# Substitutions in a minibinder against YigI

A phenylalanine lies on one strand of YigI, a medium/long-chain acyl-CoA thioesterase from Pseudomonadota, in a stretch of sheet that mixes hydrophobic, polar and charged side chains. A 77-residue helical minibinder is modelled against this surface. All structures and binding outcomes here are computed, with none measured in the lab.

Target sequence: MTSSPALDLQKLVALNATAGLNRLAGFEVVAAGDGNAELRMQWNDDFTQYAGYLHAGMIAALLDTACGFAAATLVGGVMASHFSMNCLKPAVGRIFVAKGTTLRAGRKQIFARAELFAESEAGERSLVATGETLMVPTGA

Starting binder: SAPDTPEERAEYAEIKRELTAEFNEAAAKKRAAGGDEDKLITKAATFNTLLDFMVNNPDFREDALELAQELLRQVQQ

Folding the sequences together gives this model.
């Protein structure tokens, strides 16, 4: 009763659409499979913090979602038990790209990491944050 | 399922200190040789998270140690 079906890109797009924050923020799932997921979000002035950079809470949401979607391509539904992140550079850009990678998919726990890139108007990408999640399968 | 005693946690805390010292030395050599700073920062963040799991999460401890040692080897190459 512990096995969940792995989710492909089409199912992750559908899952993403059920999440209120993801709809509000405009998270788009652009690739998924084999323990990896990539999503993006357009710059939105409503998500800035006091200095005009992307709020750390939105950075966390992008990283956490990328990790969870990456894990879901291998094990299906998961729930985070731990999340941590590092903000490396001010997050400013036209588009934010979050790339999640599953590092270990065990029987009881799944560990994934994600990188957040800010893309400039000129198309240059800069790594602005990283995050890691430890997750548990939701079962059913 | 390994036991999770204060003595065992203290032993893994010592292993964490030793591995952290090795990682810092390897990262410093890589940086001096012109290594990619963003890659080093990213690997350091993941490495530190894994070491905390090794000390504090018995159910993930073995996997955390193995993954941390793999990252260390990558930085040492």
């Amino acid at each position: 009763m512990t096995s969940s079906p792995a989710l492909d890109l089409q199912k992750l797009v559908a899952l993403n659409a059920t999440a209120g924050l993801n709809r509000l923020a405009g998270f788009e799932v652009v690739a998924a499979g084999d323990g990896n997921a990539e999503l993006r979000m357009q710059w939105n002035d409503d998500f800035t913090q006091y200095a005009g950079y992307l709020h750390a809470g939105m950075i966390a949401a992008l990283l956490d979602t990328a990790c969870g979607f990456a894990a879901a391509t291998l094990v299906g539904g998961v729930m985070a038990s731990h999340f941590s992140m590092n903000c490396l550079k001010p997050a400013v850009g036209r588009i934010f790209v979050a790339k999640g990678t599953t590092l270990r998919a065990g029987r009881k726990q799944i560990f994934a990491r994600a990188e957040l890139f800010a893309e400039s108007e000129a198309g240059e990408r800069s790594l602005v944050a990283t995050g890691e999640t430890l997750m548990v399968p939701t079962g059913a | 399922s390994a036991p999770d005693t204060p003595e065992e946690r203290a032993e893994y805390a010592e292993i964490k200190r030793e591995l952290t010292a090795e990682f810092n030395e390897a990262a410093a050599k890589k940086r001096a040789a012109g290594g990619d700073e963003d890659k080093l920062i990213t690997k350091a963040a993941t490495f530190n998270t894994l070491l905390d799991f090794m000390v504090n999460n018995p159910d993930f401890r073995e996997d955390a140690l193995e993954l941390a040692q793999e990252l260390l080897r990558q930085v040492q190459q």

That phenylalanine is the target's F111. At the start, it touches T46, T49, L50 and F53 on the binder's helix 2, and F60 on helix 3. Nearby, the binder's D63, E66 and L67 meet the target's R104. Throughout, residues numbered above 77 belong to the target and the rest to the binder. Each design is compared with its parent, the best design so far.

## F60M

With F60M, the binder is predicted to bind far more weakly. The parent's F60 rests against the target's Q109, F111 and L134, whereas the methionine version cannot be placed reliably. A flexible chain may be a poor substitute for a flat ring here.

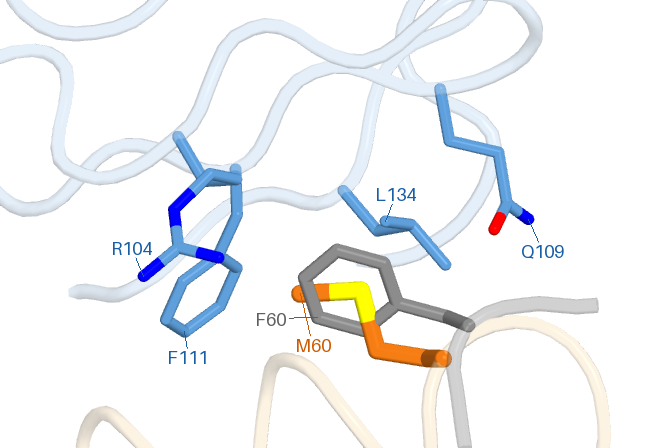
F60M near the target's Q109, F111 and L134, with the old side chain gray, the new one orange and target residues blue. The close-ups each come from a single predicted structure, whose polar contacts are dashed; some don't hold up in repeat predictions, and the text doesn't count them.

## A45V

A45V, on helix 2, is expected to make a weaker binder. Alanine grazes the target's N86 and E132, valine grazes only E132, and neighboring T46 loses its backbone hydrogen bond to E132. Valine branches close to the backbone, which may disturb how the helix sits.

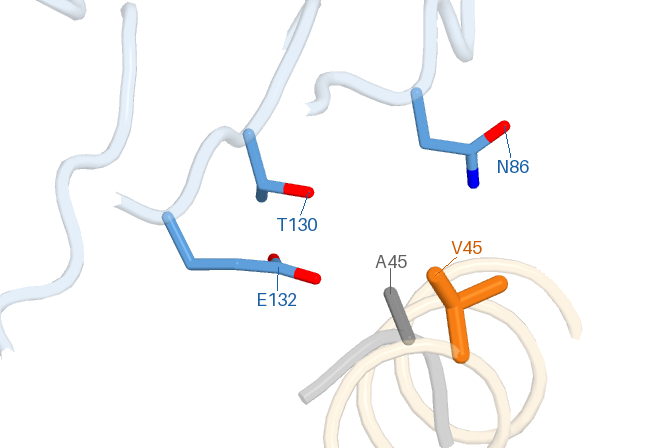
A45V beside the target's N86, T130 and E132.

## L67H

The L67H design is predicted to bind much more weakly. Leucine on helix 3 lies against the target's R104, and with histidine no dependable pose emerges. Arginine's hydrocarbon stem probably suits a nonpolar partner better than a polar ring.

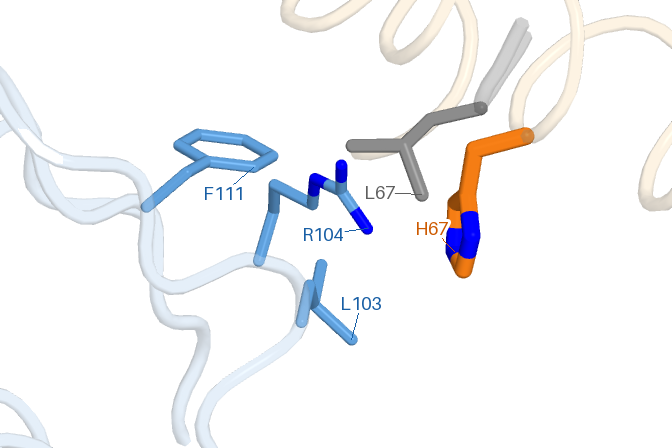
L67H with the target's L103, R104 and F111.

## A45F

A45F leaves predicted binding about the same. The ring reaches the target's N86 and L88, and the binder's E70 gains a salt bridge to R104, yet the added contacts bring no advantage. Since phenylalanine is tolerated, size alone cannot explain the valine result.

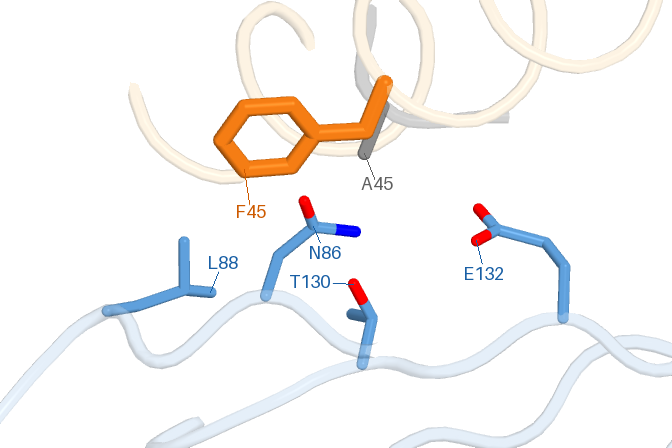
A45F among the target's N86, L88, T130 and E132.

## F60V

Substituting F60V gives what is expected to be a far weaker binder, with no trustworthy placement on the target. Valine is probably too short to span Q109, F111 and L134. Taken with methionine, this suggests that position 60 needs the ring's shape as well as its hydrophobicity.

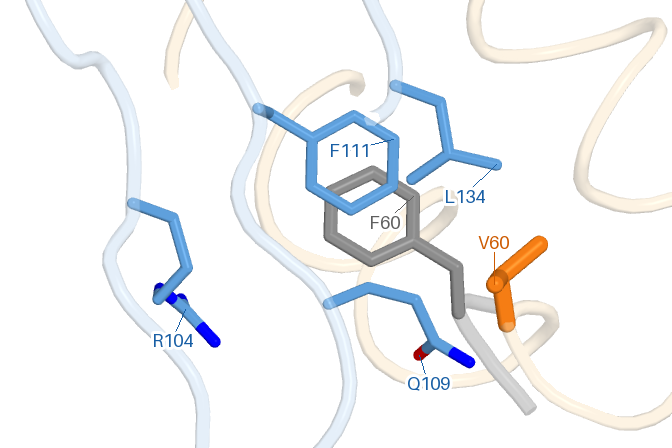
F60V facing the target's Q109, F111 and L134.

## D59E

The D59E design is predicted to bind more tightly and becomes the parent. On helix 3, aspartate skims the target's K108 and Q109, while glutamate skims only Q109. The larger differences are on helix 2: T42 now packs against R113 and E115 and hydrogen-bonds to E115, while D38 gives up its salt bridge to K89. The binder may settle differently, but the contacts at 59 do not explain the gain.

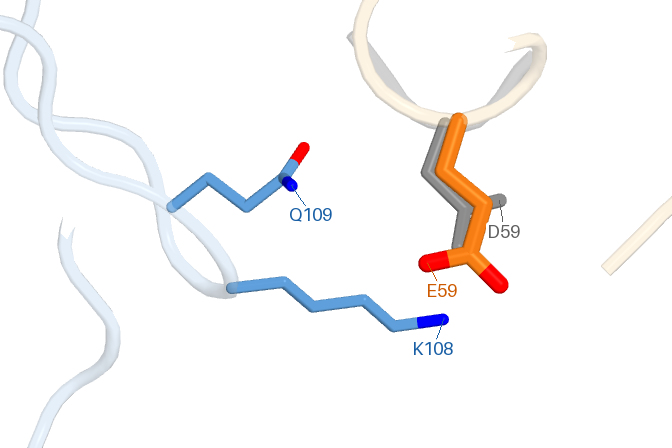
D59E next to the target's K108 and Q109.

## F53L

F53L is expected to produce a stronger binder, and it is carried forward with D59E. Phenylalanine on helix 2 contacts the target's H82, F111 and L134, and leucine keeps H82 and F111 but lets go of L134. The smaller side chain may fit more comfortably, even though it touches less.

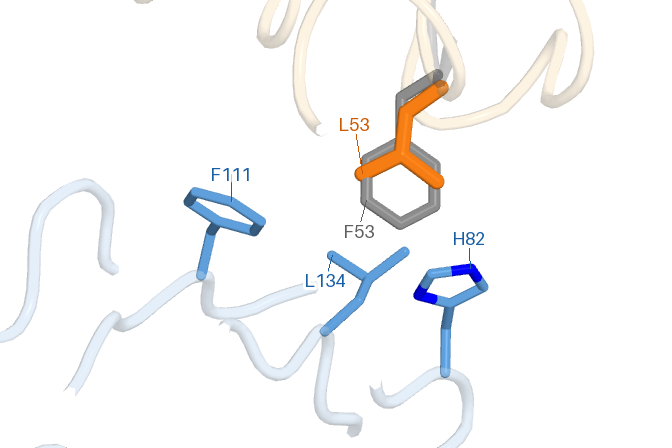
F53L against the target's H82, F111 and L134.

## K43R and L71F

Together, K43R and L71F are predicted to bind more weakly than the parent. Both original residues brush the target's R113. R43 has no lasting contact, while F71, on helix 3, packs against L103. A45 gains packing with N86 and T46 engages R113, but T42 loses its R113 packing and E115 hydrogen bond, and D38 leaves L127. That trade appears unfavorable, though this design cannot separate the substitutions.

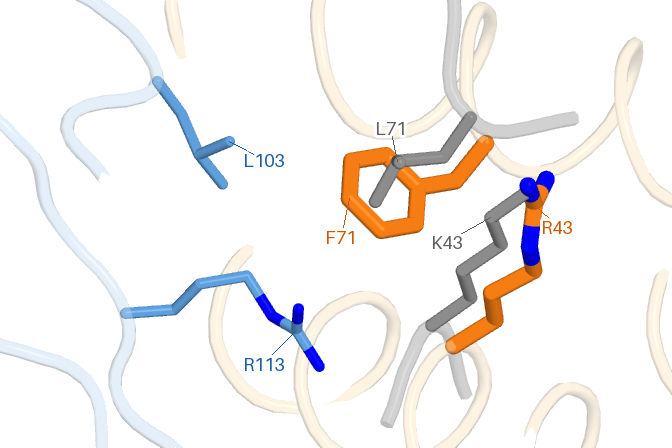
L71F and K43R near the target's L103 and R113.

## K43R

K43R alone makes no real difference to predicted binding. Arginine keeps the positive charge and, like lysine, only brushes the target's R113. The previous loss therefore probably comes from L71F, or from the combination.

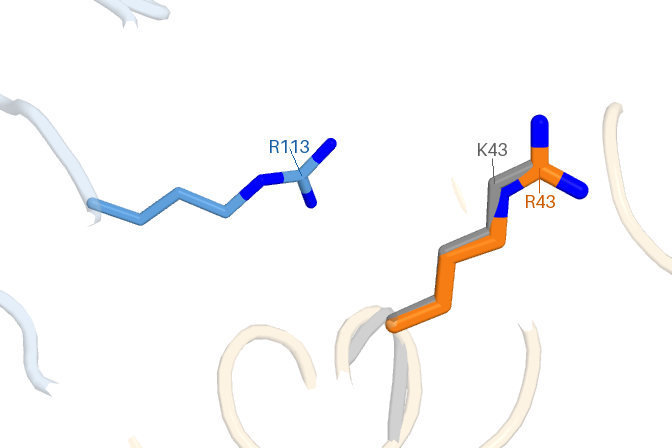
K43R beside the target's R113.

## L50M

With L50M, the design is expected to be a much weaker binder. Methionine still contacts the target's F111, but T46, T49 and L53 all lose their packing against that ring, while D63 gains some. Leucine's compact shape seems to let the rest of helix 2 close around F111.

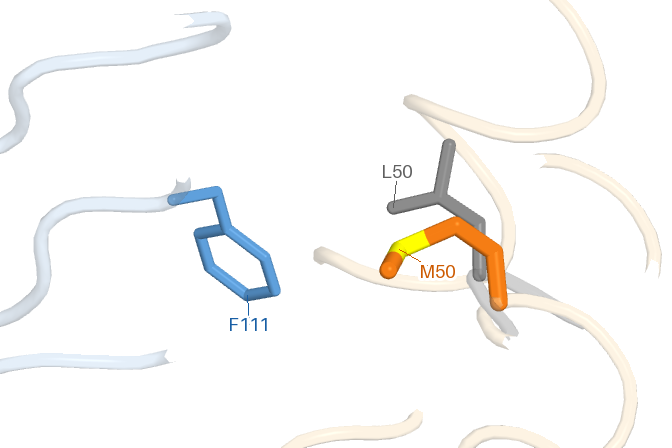
L50M against the target's F111.

## I41L and L71A

Pairing I41L with L71A is predicted to bind about as tightly as the parent. On helix 2, I41 packs against the target's L88 and L127, whereas leucine only grazes L88. Alanine at 71 drops the faint contact with R113. Elsewhere, D38 regains its K89 salt bridge, and T46 gains a hydrogen bond to R113 while losing packing with E132. These shifts may cancel, and the parent stays.

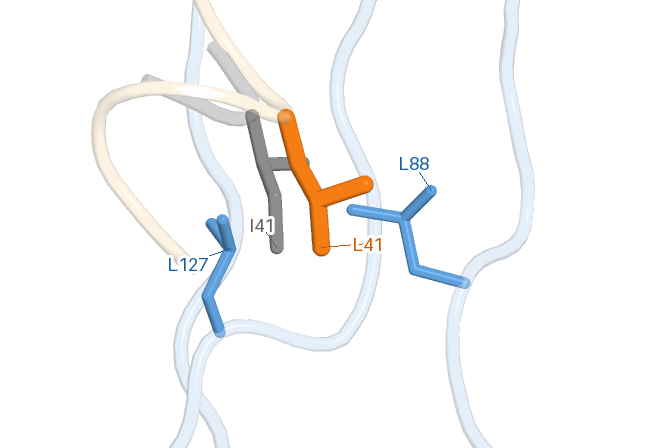
I41L with the target's L88 and L127.

## D63G and E66K

A far weaker binder is expected from D63G with E66K. Both parent residues form salt bridges to the target's R104, and the new design has no reliable pose. Glycine removes one negative charge and may loosen helix 3, while lysine puts a positive charge near arginine. Either could be responsible.

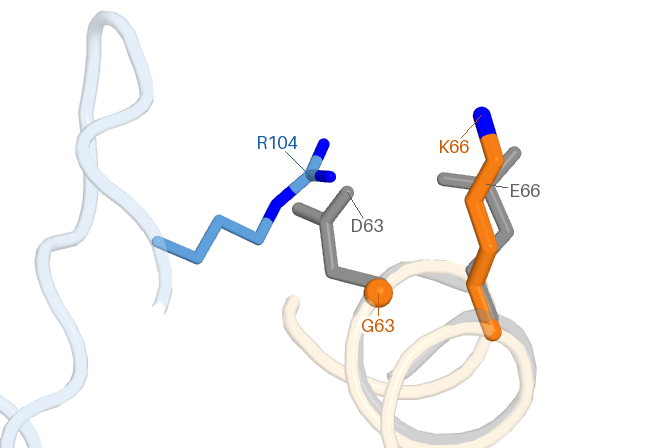
D63G and E66K around the target's R104.

## A45Q and E66R

The combination of A45Q and E66R is predicted to bind far more weakly, and its position on the target is uncertain. The parent's A45 lightly touches N86, T130 and E132, and E66 pairs with R104. Charge reversal at 66 is a plausible cause, shared with the previous design, but neither pair isolates it.

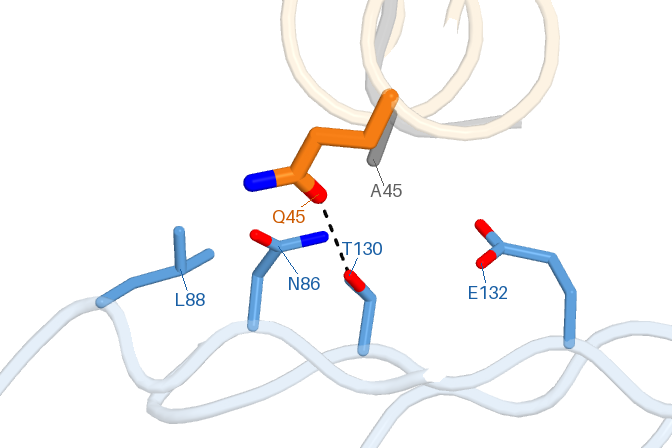
A45Q near the target's N86, L88, T130 and E132.

## A45G and N57W

A45G with N57W is predicted to bind more tightly, and both pass into the new parent. Glycine still skims the target's N86 and E132 but no longer T130. In the loop between helices 2 and 3, N57 only grazes Q109 and L134, while tryptophan packs against S81, H82 and L134. Its broad ring is a plausible source of the gain, although glycine's share is unknown.

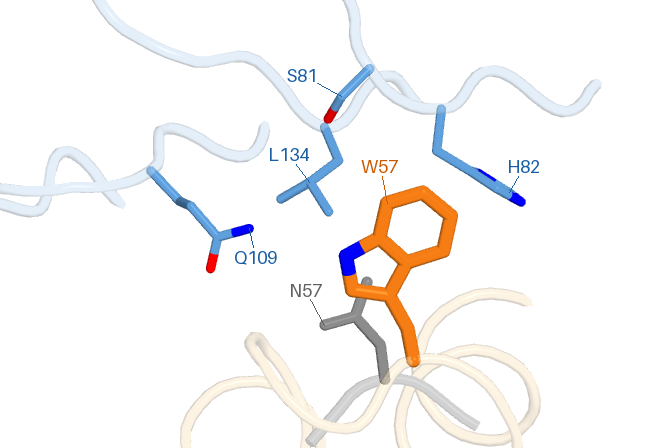
N57W with the target's S81, H82, Q109 and L134.

## D38I

D38I is expected to be a weaker binder. Aspartate on helix 2 packs against the target's L127, which isoleucine hardly reaches despite being hydrophobic. I41 loses its packing with L88 and L127, and T42 with R113. A new hydrogen bond from T46 to R113 apparently does not compensate.

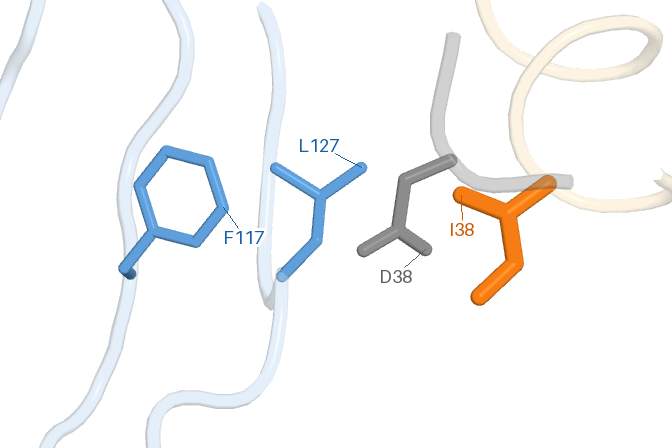
D38I near the target's F117 and L127.

## D38Y

For D38Y, the prediction is much weaker binding. Tyrosine packs against the target's K89 instead of L127, with the same losses at I41 and T42 and the same gain at T46. Both replacements are bulkier and uncharged, so a small acidic residue may help seat this end of the helix.

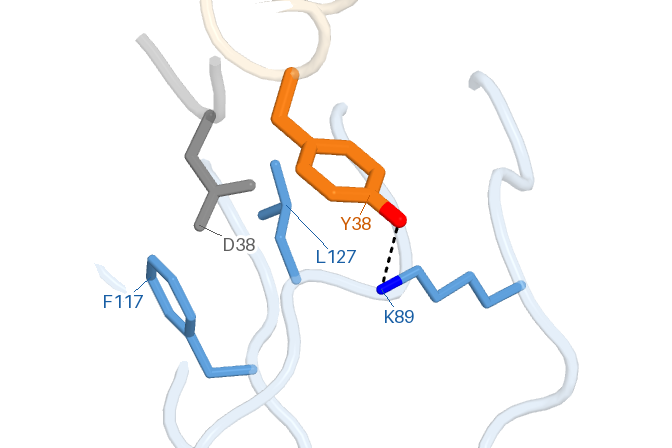
D38Y among the target's K89, F117 and L127.

## T49Y

The T49Y design is predicted to bind far more weakly. Threonine hydrogen-bonds to the target's S84 and E132 and packs against F111 and E132. Tyrosine hydrogen-bonds to H82 instead, packing with H82, S84 and E132. T46 loses its F111 packing and a hydrogen bond to E132, and L53 leaves H82, while D63 and L67 come against F111. The large ring probably displaces helix 2 from a closely fitted polar patch.

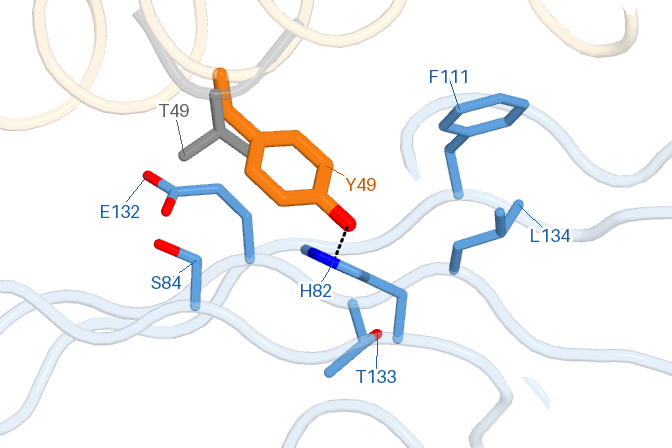
T49Y with the target's H82, S84, F111 and E132.

## What the predictions favor against YigI

The best design carries A45G, F53L, N57W and D59E. It has a confidently modelled interface and is predicted to bind far more tightly than the starting binder.

Final binder: SAPDTPEERAEYAEIKRELTAEFNEAAAKKRAAGGDEDKLITKAGTFNTLLDLMVNWPEFREDALELAQELLRQVQQ

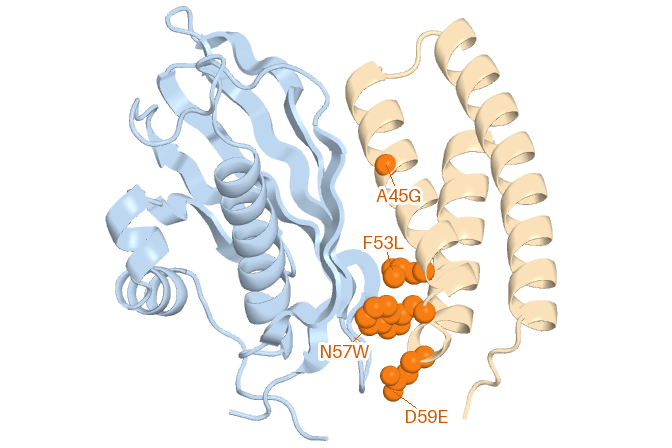
The final complex, with the target pale blue, the binder pale orange and side chains that differ from the start as orange spheres.

The predictions favor a well-fitted hydrophobic cluster around the target's F111: leucines at binder positions 50 and 53 and phenylalanine at 60. Tryptophan at 57, introduced with glycine at 45, extends the cluster toward S81, H82 and L134.

Alongside it, threonines at 42, 46 and 49 combine close packing with hydrogen bonds to the target's E115, E132 and S84. R104 is best met by acids at 63 and 66 and leucine at 67. The models also prefer aspartate at 38 and, for less clear reasons, glutamate at 59.

The substitutions they disfavor are methionine at 50 or 60, valine at 45 or 60, histidine at 67, bulky residues at 38 or 49, and pairs that put a positive charge at 66. On this sheet, a new contact seems worthwhile only when helix 2 keeps its fit against F111 and the polar residues beside it.